# Side-chain changes in a minibinder against TsaE

The target was the tRNA threonylcarbamoyladenosine biosynthesis protein TsaE from an Armatimonadota bacterium.

Target sequence: MKDASRLFVYTSSPEETEELGRQLAEGLQPGTVIALTGELGSGKTTLTKGIARGLQVSDLIHSPTFTLIHEHMGRIPLYHFDLFRLGTPQEIEDLDCDRYFYGSGITVIEWAEKIPDLLPPDHLEVHISCEDSVRRFEIEATGEKSRESLARFRSAMGDMSDSMRHGETISDE

Starting binder sequence: MSSSELRKEIIELLKEIQEEREKLGIKRVVFFVKESEDEESLEFAIRILRAMLRRLKEERASQ

Predicted structure:
């Protein structure tokens, strides 16, 4: 636990990716920023849908067409940034990102590689790579708050490293 | 094997495990978590995944 600022998670379906997001959200501390990177279609929005579900957000999560930020009400506010269409640095400066990044909500940033210099020093970085149906999530905590969020996720999984038993069941019907 | 080659083996095992679970009708959602990806950890994970796959194939054969 003390030296584990990084986790690796493998999913084999969109349903598993959404469940990962749901369970990750259960441990997130207020104010945590999650920076998502990866190729188009890698599962960033699917993970965000899972996080939203874990925060009890009732809104539909989708990729906005003209707006970079959507605010959602949940048990903790969710601020969803989708920077796919970010054209210029000026557009992001006009958004007053510090209000979100240093506030008490949960911020999820899709395409965070477009603003590396604006990310808070303390965030969860999630890099998603894919091969066929399998997604690999490299999750790195870069500061104390993010390390606590990651540790809570790890603790909820139990001491069963290298086991598929963690992350069990969205619907045990 | 290098870490890159070991990760590819893990990915292939996970695909095979998913296929066997689907053939058995197992609907439980799971994901696989690792705390490190050094070569020893990856080699241990591969042994675990191979054992899981073997048991799934044995379960199917007993149908």
């Amino acid at each position: 636990m003390k030296d584990a600022s990084r986790l690796f998670v493998y999913t084999s379906s969109p349903e598993e990716t959404e469940e990962l997001g749901r369970q990750l959200a259960e441990g997130l501390q207020p104010g945590t920023v999650i920076a998502l990177t990866g190729e188009l279609g890698s599962g960033k929005t699917t993970l965000t849908k899972g996080i939203a579900r874990g925060l009890q957000v009732s809104d539909l999560i989708h990729s906005p067409t003209f707006t970079l930020i959507h605010e959602h009400m949940g048990r903790i506010p969710l601020y969803h940034f989708d920077l796919f269409r970010l054209g210029t640095p000026q557009e992001i400066e006009d958004l007053d990102c510090d209000r979100y990044f240093y506030g008490s909500g949960i911020t999820v940033i899709e395409w965070a590689e477009k603003i590396p210099d604006l990310l808070p020093p303390d965030h969860l970085e999630v890099h998603i790579s894919c091969e066929d149906s399998v997604r690999r999530f490299e999750i790195e905590a870069t500061g104390e708050k993010s390390r606590e969020s990651l540790a809570r996720f790890r603790s909820a999984m139990g001491d069963m490293s290298d086991s598929m038993r963690h992350g069990e069941t969205i619907s045990d019907e | 094997m290098s870490s890159s080659e070991l990760r590819k083996e893990i990915i292939e095992l996970l695909k095979e495990i998913q296929e066997e679970r689907e053939k058995l009708g197992i609907k439980r959602v799971v994901f696989f978590v690792k705390e490190s990806e050094d070569e020893e950890s990856l080699e241990f994970a591969i042994r675990i995944l191979r054992a899981m796959l073997r048991r799934l194939k044995e379960e199917r054969a007993s149908q």

All structures and binding effects described here were predicted by computation, and none was measured.

## The central loop and the first helix

The first mutant carried F31Q. Phe31, in the binder's central loop, lay against target Val9, Thr11, Glu19, Leu20, Gln23 and Met157. In the prediction, the change seemed to hurt badly relative to the starting design, which served as the baseline. No reliable bound arrangement emerged. A polar amide was probably a poor substitute for an aromatic ring on this partly hydrophobic patch.

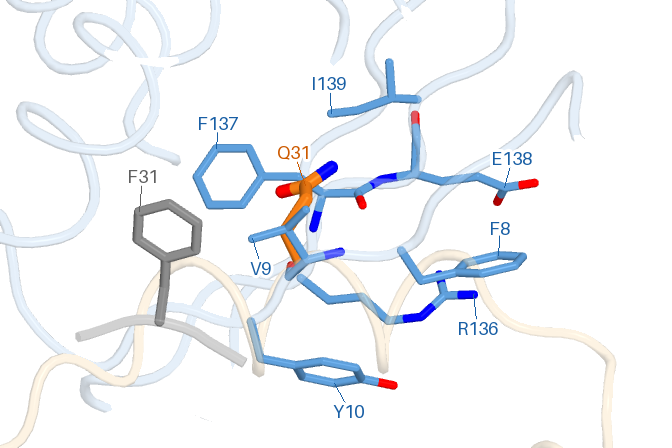
F31Q laid onto the earlier design's pose, with the old side chain gray, the new one orange and target residues, including Phe8, Val9 and Tyr10, blue. These views use one predicted model apiece and draw its polar contacts as dashes; the text follows the consensus of the predictions, so the two can differ.

F31H put a smaller, more polar ring in place of the same phenylalanine. The complex was predicted to hold together far less tightly than the baseline. Again the binder could not be placed with confidence, suggesting that a ring alone did not satisfy target Val9, Leu20 and Met157.

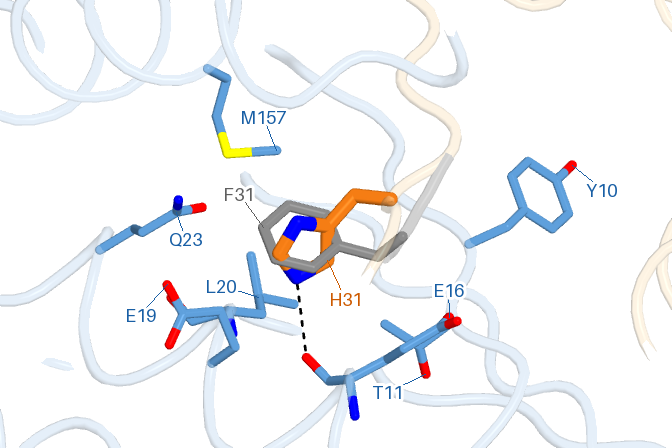
F31H with target residues including Thr11, Leu20 and Met157.

K15Y altered the binder's first helix, where Lys15 rested on target Val134 and formed a salt bridge with target Asp132. With K15Y, the binder was expected to bind less tightly. Tyrosine only grazed target Ser133 and Val134. Binder Glu12 was no longer close to the like-charged target Glu131, but that relief apparently did not repay the lost bridge and packing.

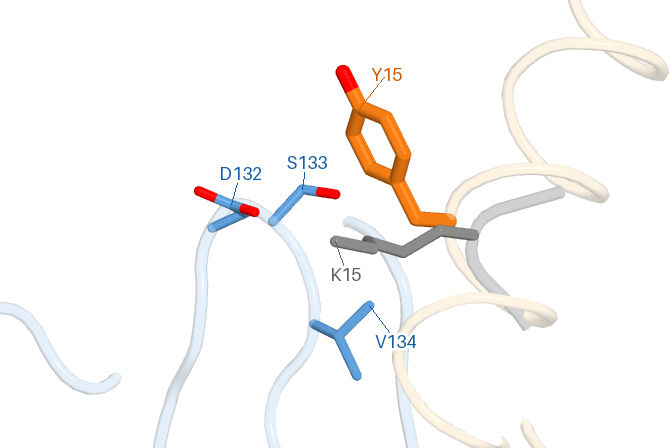
K15Y with target Asp132, Ser133 and Val134.

I26M/F31P changed two loop residues: Ile26, which had no lasting target contact, and Phe31, on the patch around target Leu20. The pair seemed to hurt predicted binding. The binder shifted, Met26 reached target Thr169 and Ile170, and Pro31 touched only target Glu19 and Leu20. Binder Phe32 also lost target Met164. Reduced packing may have been responsible, though neither change was tested alone.

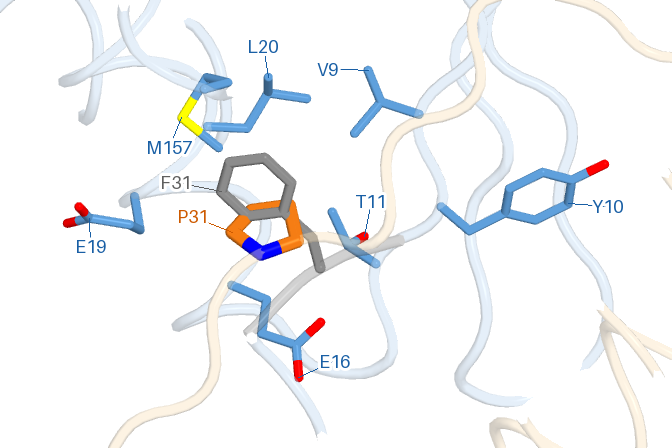
F31P, from I26M/F31P, with target residues including Glu19, Leu20 and Met157.

## The strand and its flanking loops

E37I replaced Glu37, in the loop after the binder's strand. This glutamate lay against target Phe8, hydrogen-bonded to target Tyr10 and formed a salt bridge with target Arg136. The modelled complex was far weaker than the baseline and had no dependable geometry. Isoleucine's side chain could supply neither polar interaction, a likely reason for the loss.

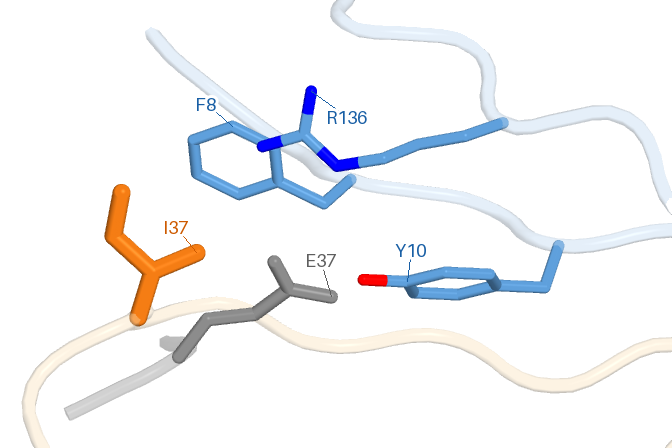
E37I with target Phe8, Tyr10 and Arg136.

F31P/K34L combined proline at the Phe31 site with a change in the strand. There, Lys34 made a backbone hydrogen bond with target Phe8 and a salt bridge with target Asp162. With both changes, the binder was expected to bind more tightly, and this mutant became the baseline.

Leu34 kept the backbone bond without the bridge, while Pro31 touched target Leu20. The binder resettled, bringing its Val30 onto target Met160 and taking its Glu35 off target Leu7. Since proline had also appeared in a losing pair, leucine plausibly helped, but this mutant could not apportion the credit.

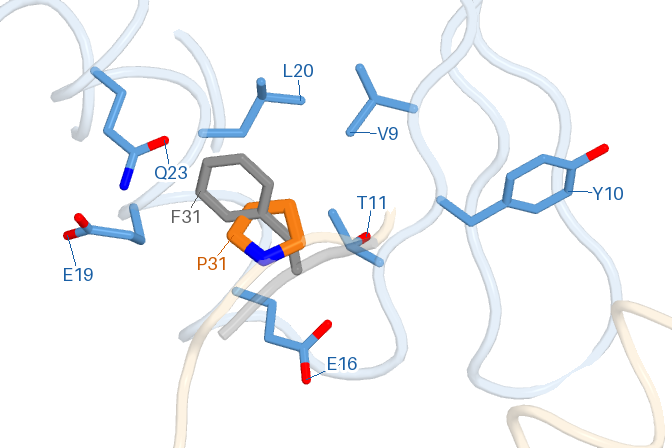
F31P, from F31P/K34L, with target residues including Val9, Thr11 and Leu20.

## The loop after the strand and the second helix

E37Q/I48A removed the charge facing target Arg136 and shortened Ile48, a residue of the binder's second helix with no persistent target contact. The changes seemed to hurt greatly in the prediction. Gln37 still touched target Phe8 and hydrogen-bonded to target Arg136, but the salt bridge and the bond to target Tyr10 were gone. Ala48 made no steady contact, and binder Pro31 gained target Glu19. The losses at position 37 offered the simplest explanation, although alanine might also have loosened the binder's fold.

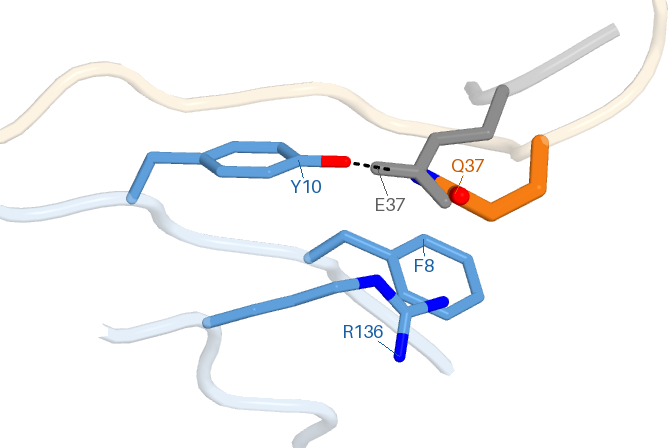
E37Q with target Phe8, Tyr10 and Arg136.

R7S/I48W enlarged Ile48 and replaced Arg7, which sat in the first helix against the like-charged target Arg136. The complex was predicted to be about as tight as the baseline, so neither change was kept. Ser7 brushed target Tyr10, Trp48 lay on target Met164 and Ile170, and binder Glu35 regained target Leu7. Less repulsion and new packing either mattered little or were offset by losing the arginine's own packing.

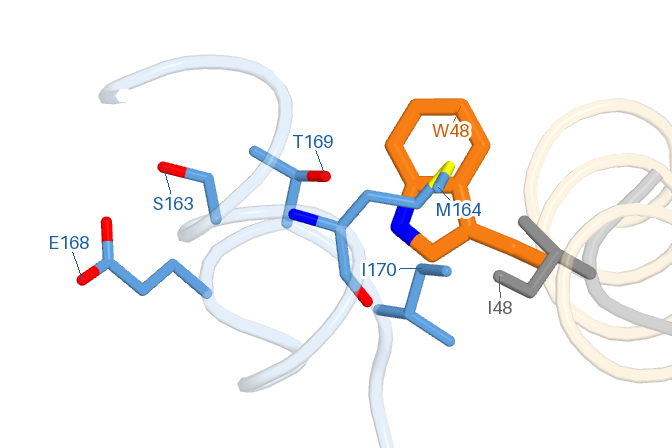
I48W with target residues including Met164 and Ile170.

E37A, on its own, removed the carboxylate that engaged target Tyr10 and Arg136. With it, the binder was expected to bind far less tightly. Alanine retained only the contact with target Phe8, strengthening the inference that the polar interactions were what made Glu37 valuable.

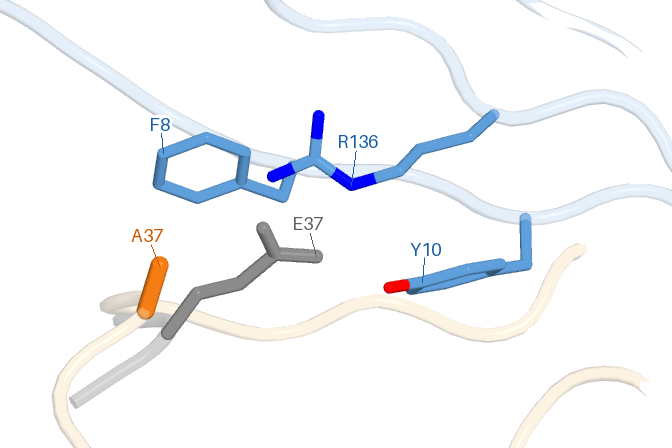
E37A with target Phe8, Tyr10 and Arg136.

M52K put a positive charge in the second helix, where Met52 only skimmed target Glu168. The change seemed to do essentially nothing to predicted binding and was dropped. Lys52 found no stable partner, and binder Val29 lost target Glu19. This position was probably too peripheral for a nearby opposite charge to yield a salt bridge.

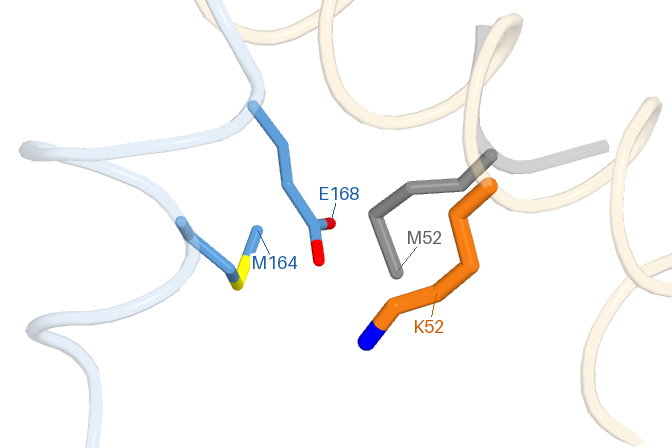
M52K with target Met164 and Glu168.

## Along the strand and the central loop

L34M exchanged one hydrophobic side chain for another where the binder's backbone bonded to target Phe8. The computed complex was about as tight as the baseline, and leucine stayed. Met34 preserved the bond, suggesting that either nonpolar residue suited the position.

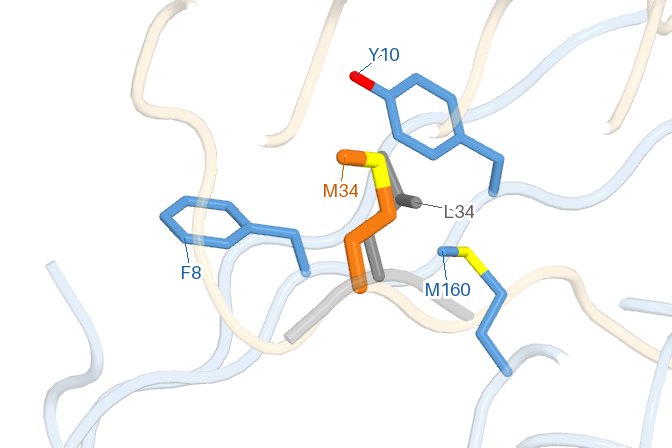
L34M with target Phe8, Tyr10 and Met160.

L34T/E37Y altered both that strand residue and the glutamate linking target Tyr10 and Arg136. With these changes, the binder was expected to bind much less tightly. No trustworthy placement was found. Losing the carboxylate could have been enough, so threonine's effect remained unknown.

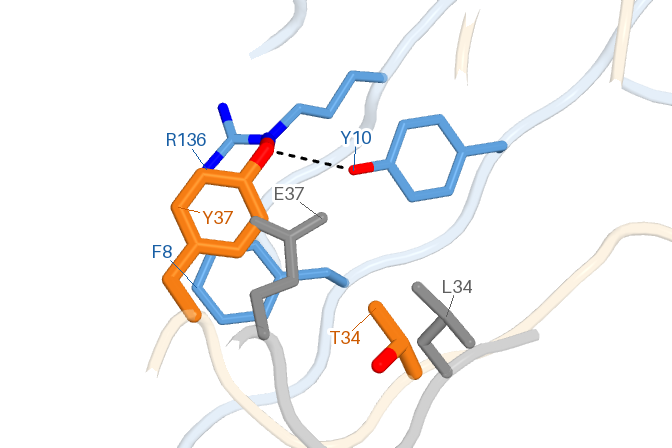
L34T/E37Y with target Phe8, Tyr10 and Arg136.

S36R/E37Q again neutralized Glu37 and also replaced its loop neighbor Ser36, which lightly touched target Met1 and Phe8. The pair seemed to hurt severely in the model. Arg36 only grazed target Phe8, and binder Val29 lost target Glu15 and Glu19. This time Gln37 hydrogen-bonded to both target Tyr10 and Arg136, hinting that the negative charge itself mattered, although Arg36 may have shared the blame.

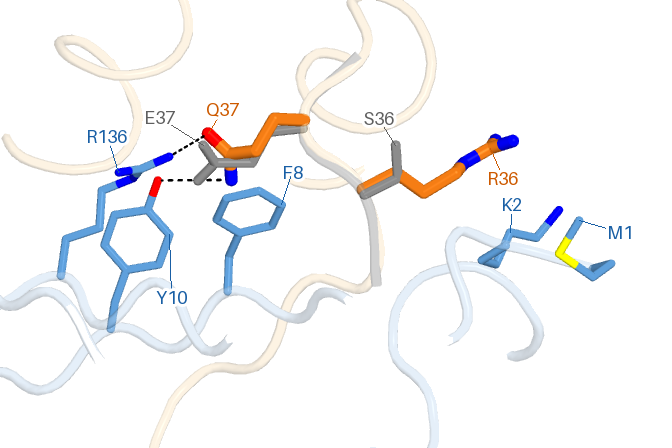
S36R/E37Q with target residues including Met1, Phe8, Tyr10 and Arg136.

V29T swapped a methyl group for a hydroxyl in the central loop, where Val29 lay against target Glu15, Glu16 and Glu19. The complex was predicted to be tighter than the baseline, and the change was carried forward. Thr29 both touched and hydrogen-bonded to target Glu16. A hydrogen-bond donor of nearly the same shape probably suited this acidic surface better.

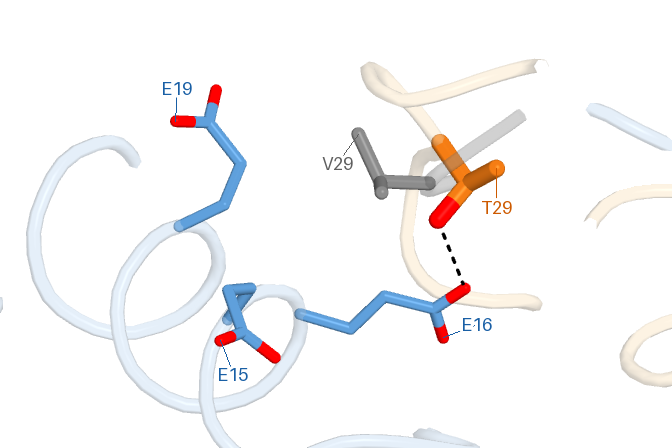
V29T with target Glu15, Glu16 and Glu19.

P31S replaced the proline, which in the new baseline nestled against target Thr11, Leu20 and Met157. With serine, the binder was expected to bind far less tightly. Ser31 made only glancing contacts, including those with target Val9, Thr11 and Leu20. Both proline's nonpolar surface and its restraint on the loop may have been missed.

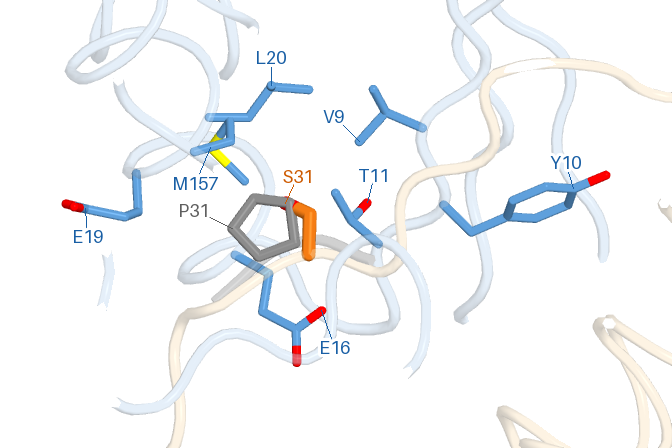
P31S with target residues including Thr11, Leu20 and Met157.

L34K restored the original lysine where Leu34 paired with the backbone of target Phe8. The change seemed to hurt predicted binding greatly. The backbone bond survived, but the bridge to target Asp162 did not return. The binder shifted, its Val30 leaving target Met160 and its Val33 leaving target Leu7. This isolated leucine's advantage over lysine in this background, which perhaps came from seating neighboring residues.

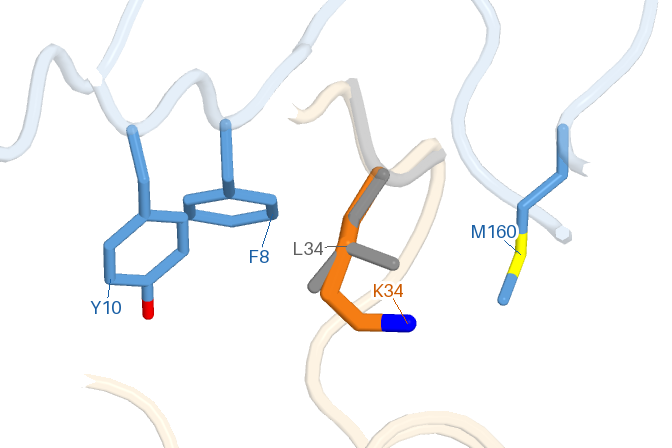
L34K with target Phe8, Tyr10 and Met160.

## The interface as a whole

The best design carried V29T/F31P/K34L. It had a confidently modelled interface and was predicted to bind far better than the starting design.

Final binder sequence: MSSSELRKEIIELLKEIQEEREKLGIKRTVPFVLESEDEESLEFAIRILRAMLRRLKEERASQ

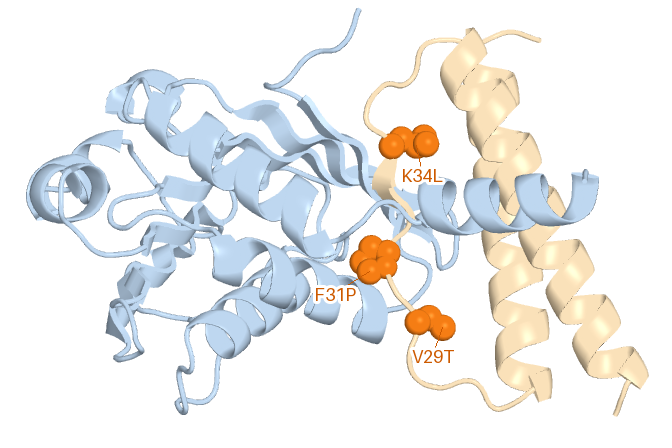
The final complex, with the target pale blue, the binder pale orange and the side chains that differ from the start as orange spheres.

The predictions favored a binder whose strand paired, through the backbones of Phe32 and Leu34, with target Tyr10 and Phe8. Its first helix laid Ile10, Ile11 and Leu14 across target Tyr10 and Val134, with Lys15 bridging to target Asp132. Tyrosine at position 15 fared worse.

Most consistently, they favored glutamate at binder position 37, facing target Tyr10 and Arg136. They also preferred leucine or methionine at 34, threonine at 29 beside target Glu16, and a nonpolar residue at 31 against target Leu20, with proline succeeding in the company of a hydrophobic residue 34. Changes to the second helix brought no predicted gain. The things to avoid were removing the carboxylate at 37, placing a polar side chain at 31, and pairing Pro31 with lysine at 34.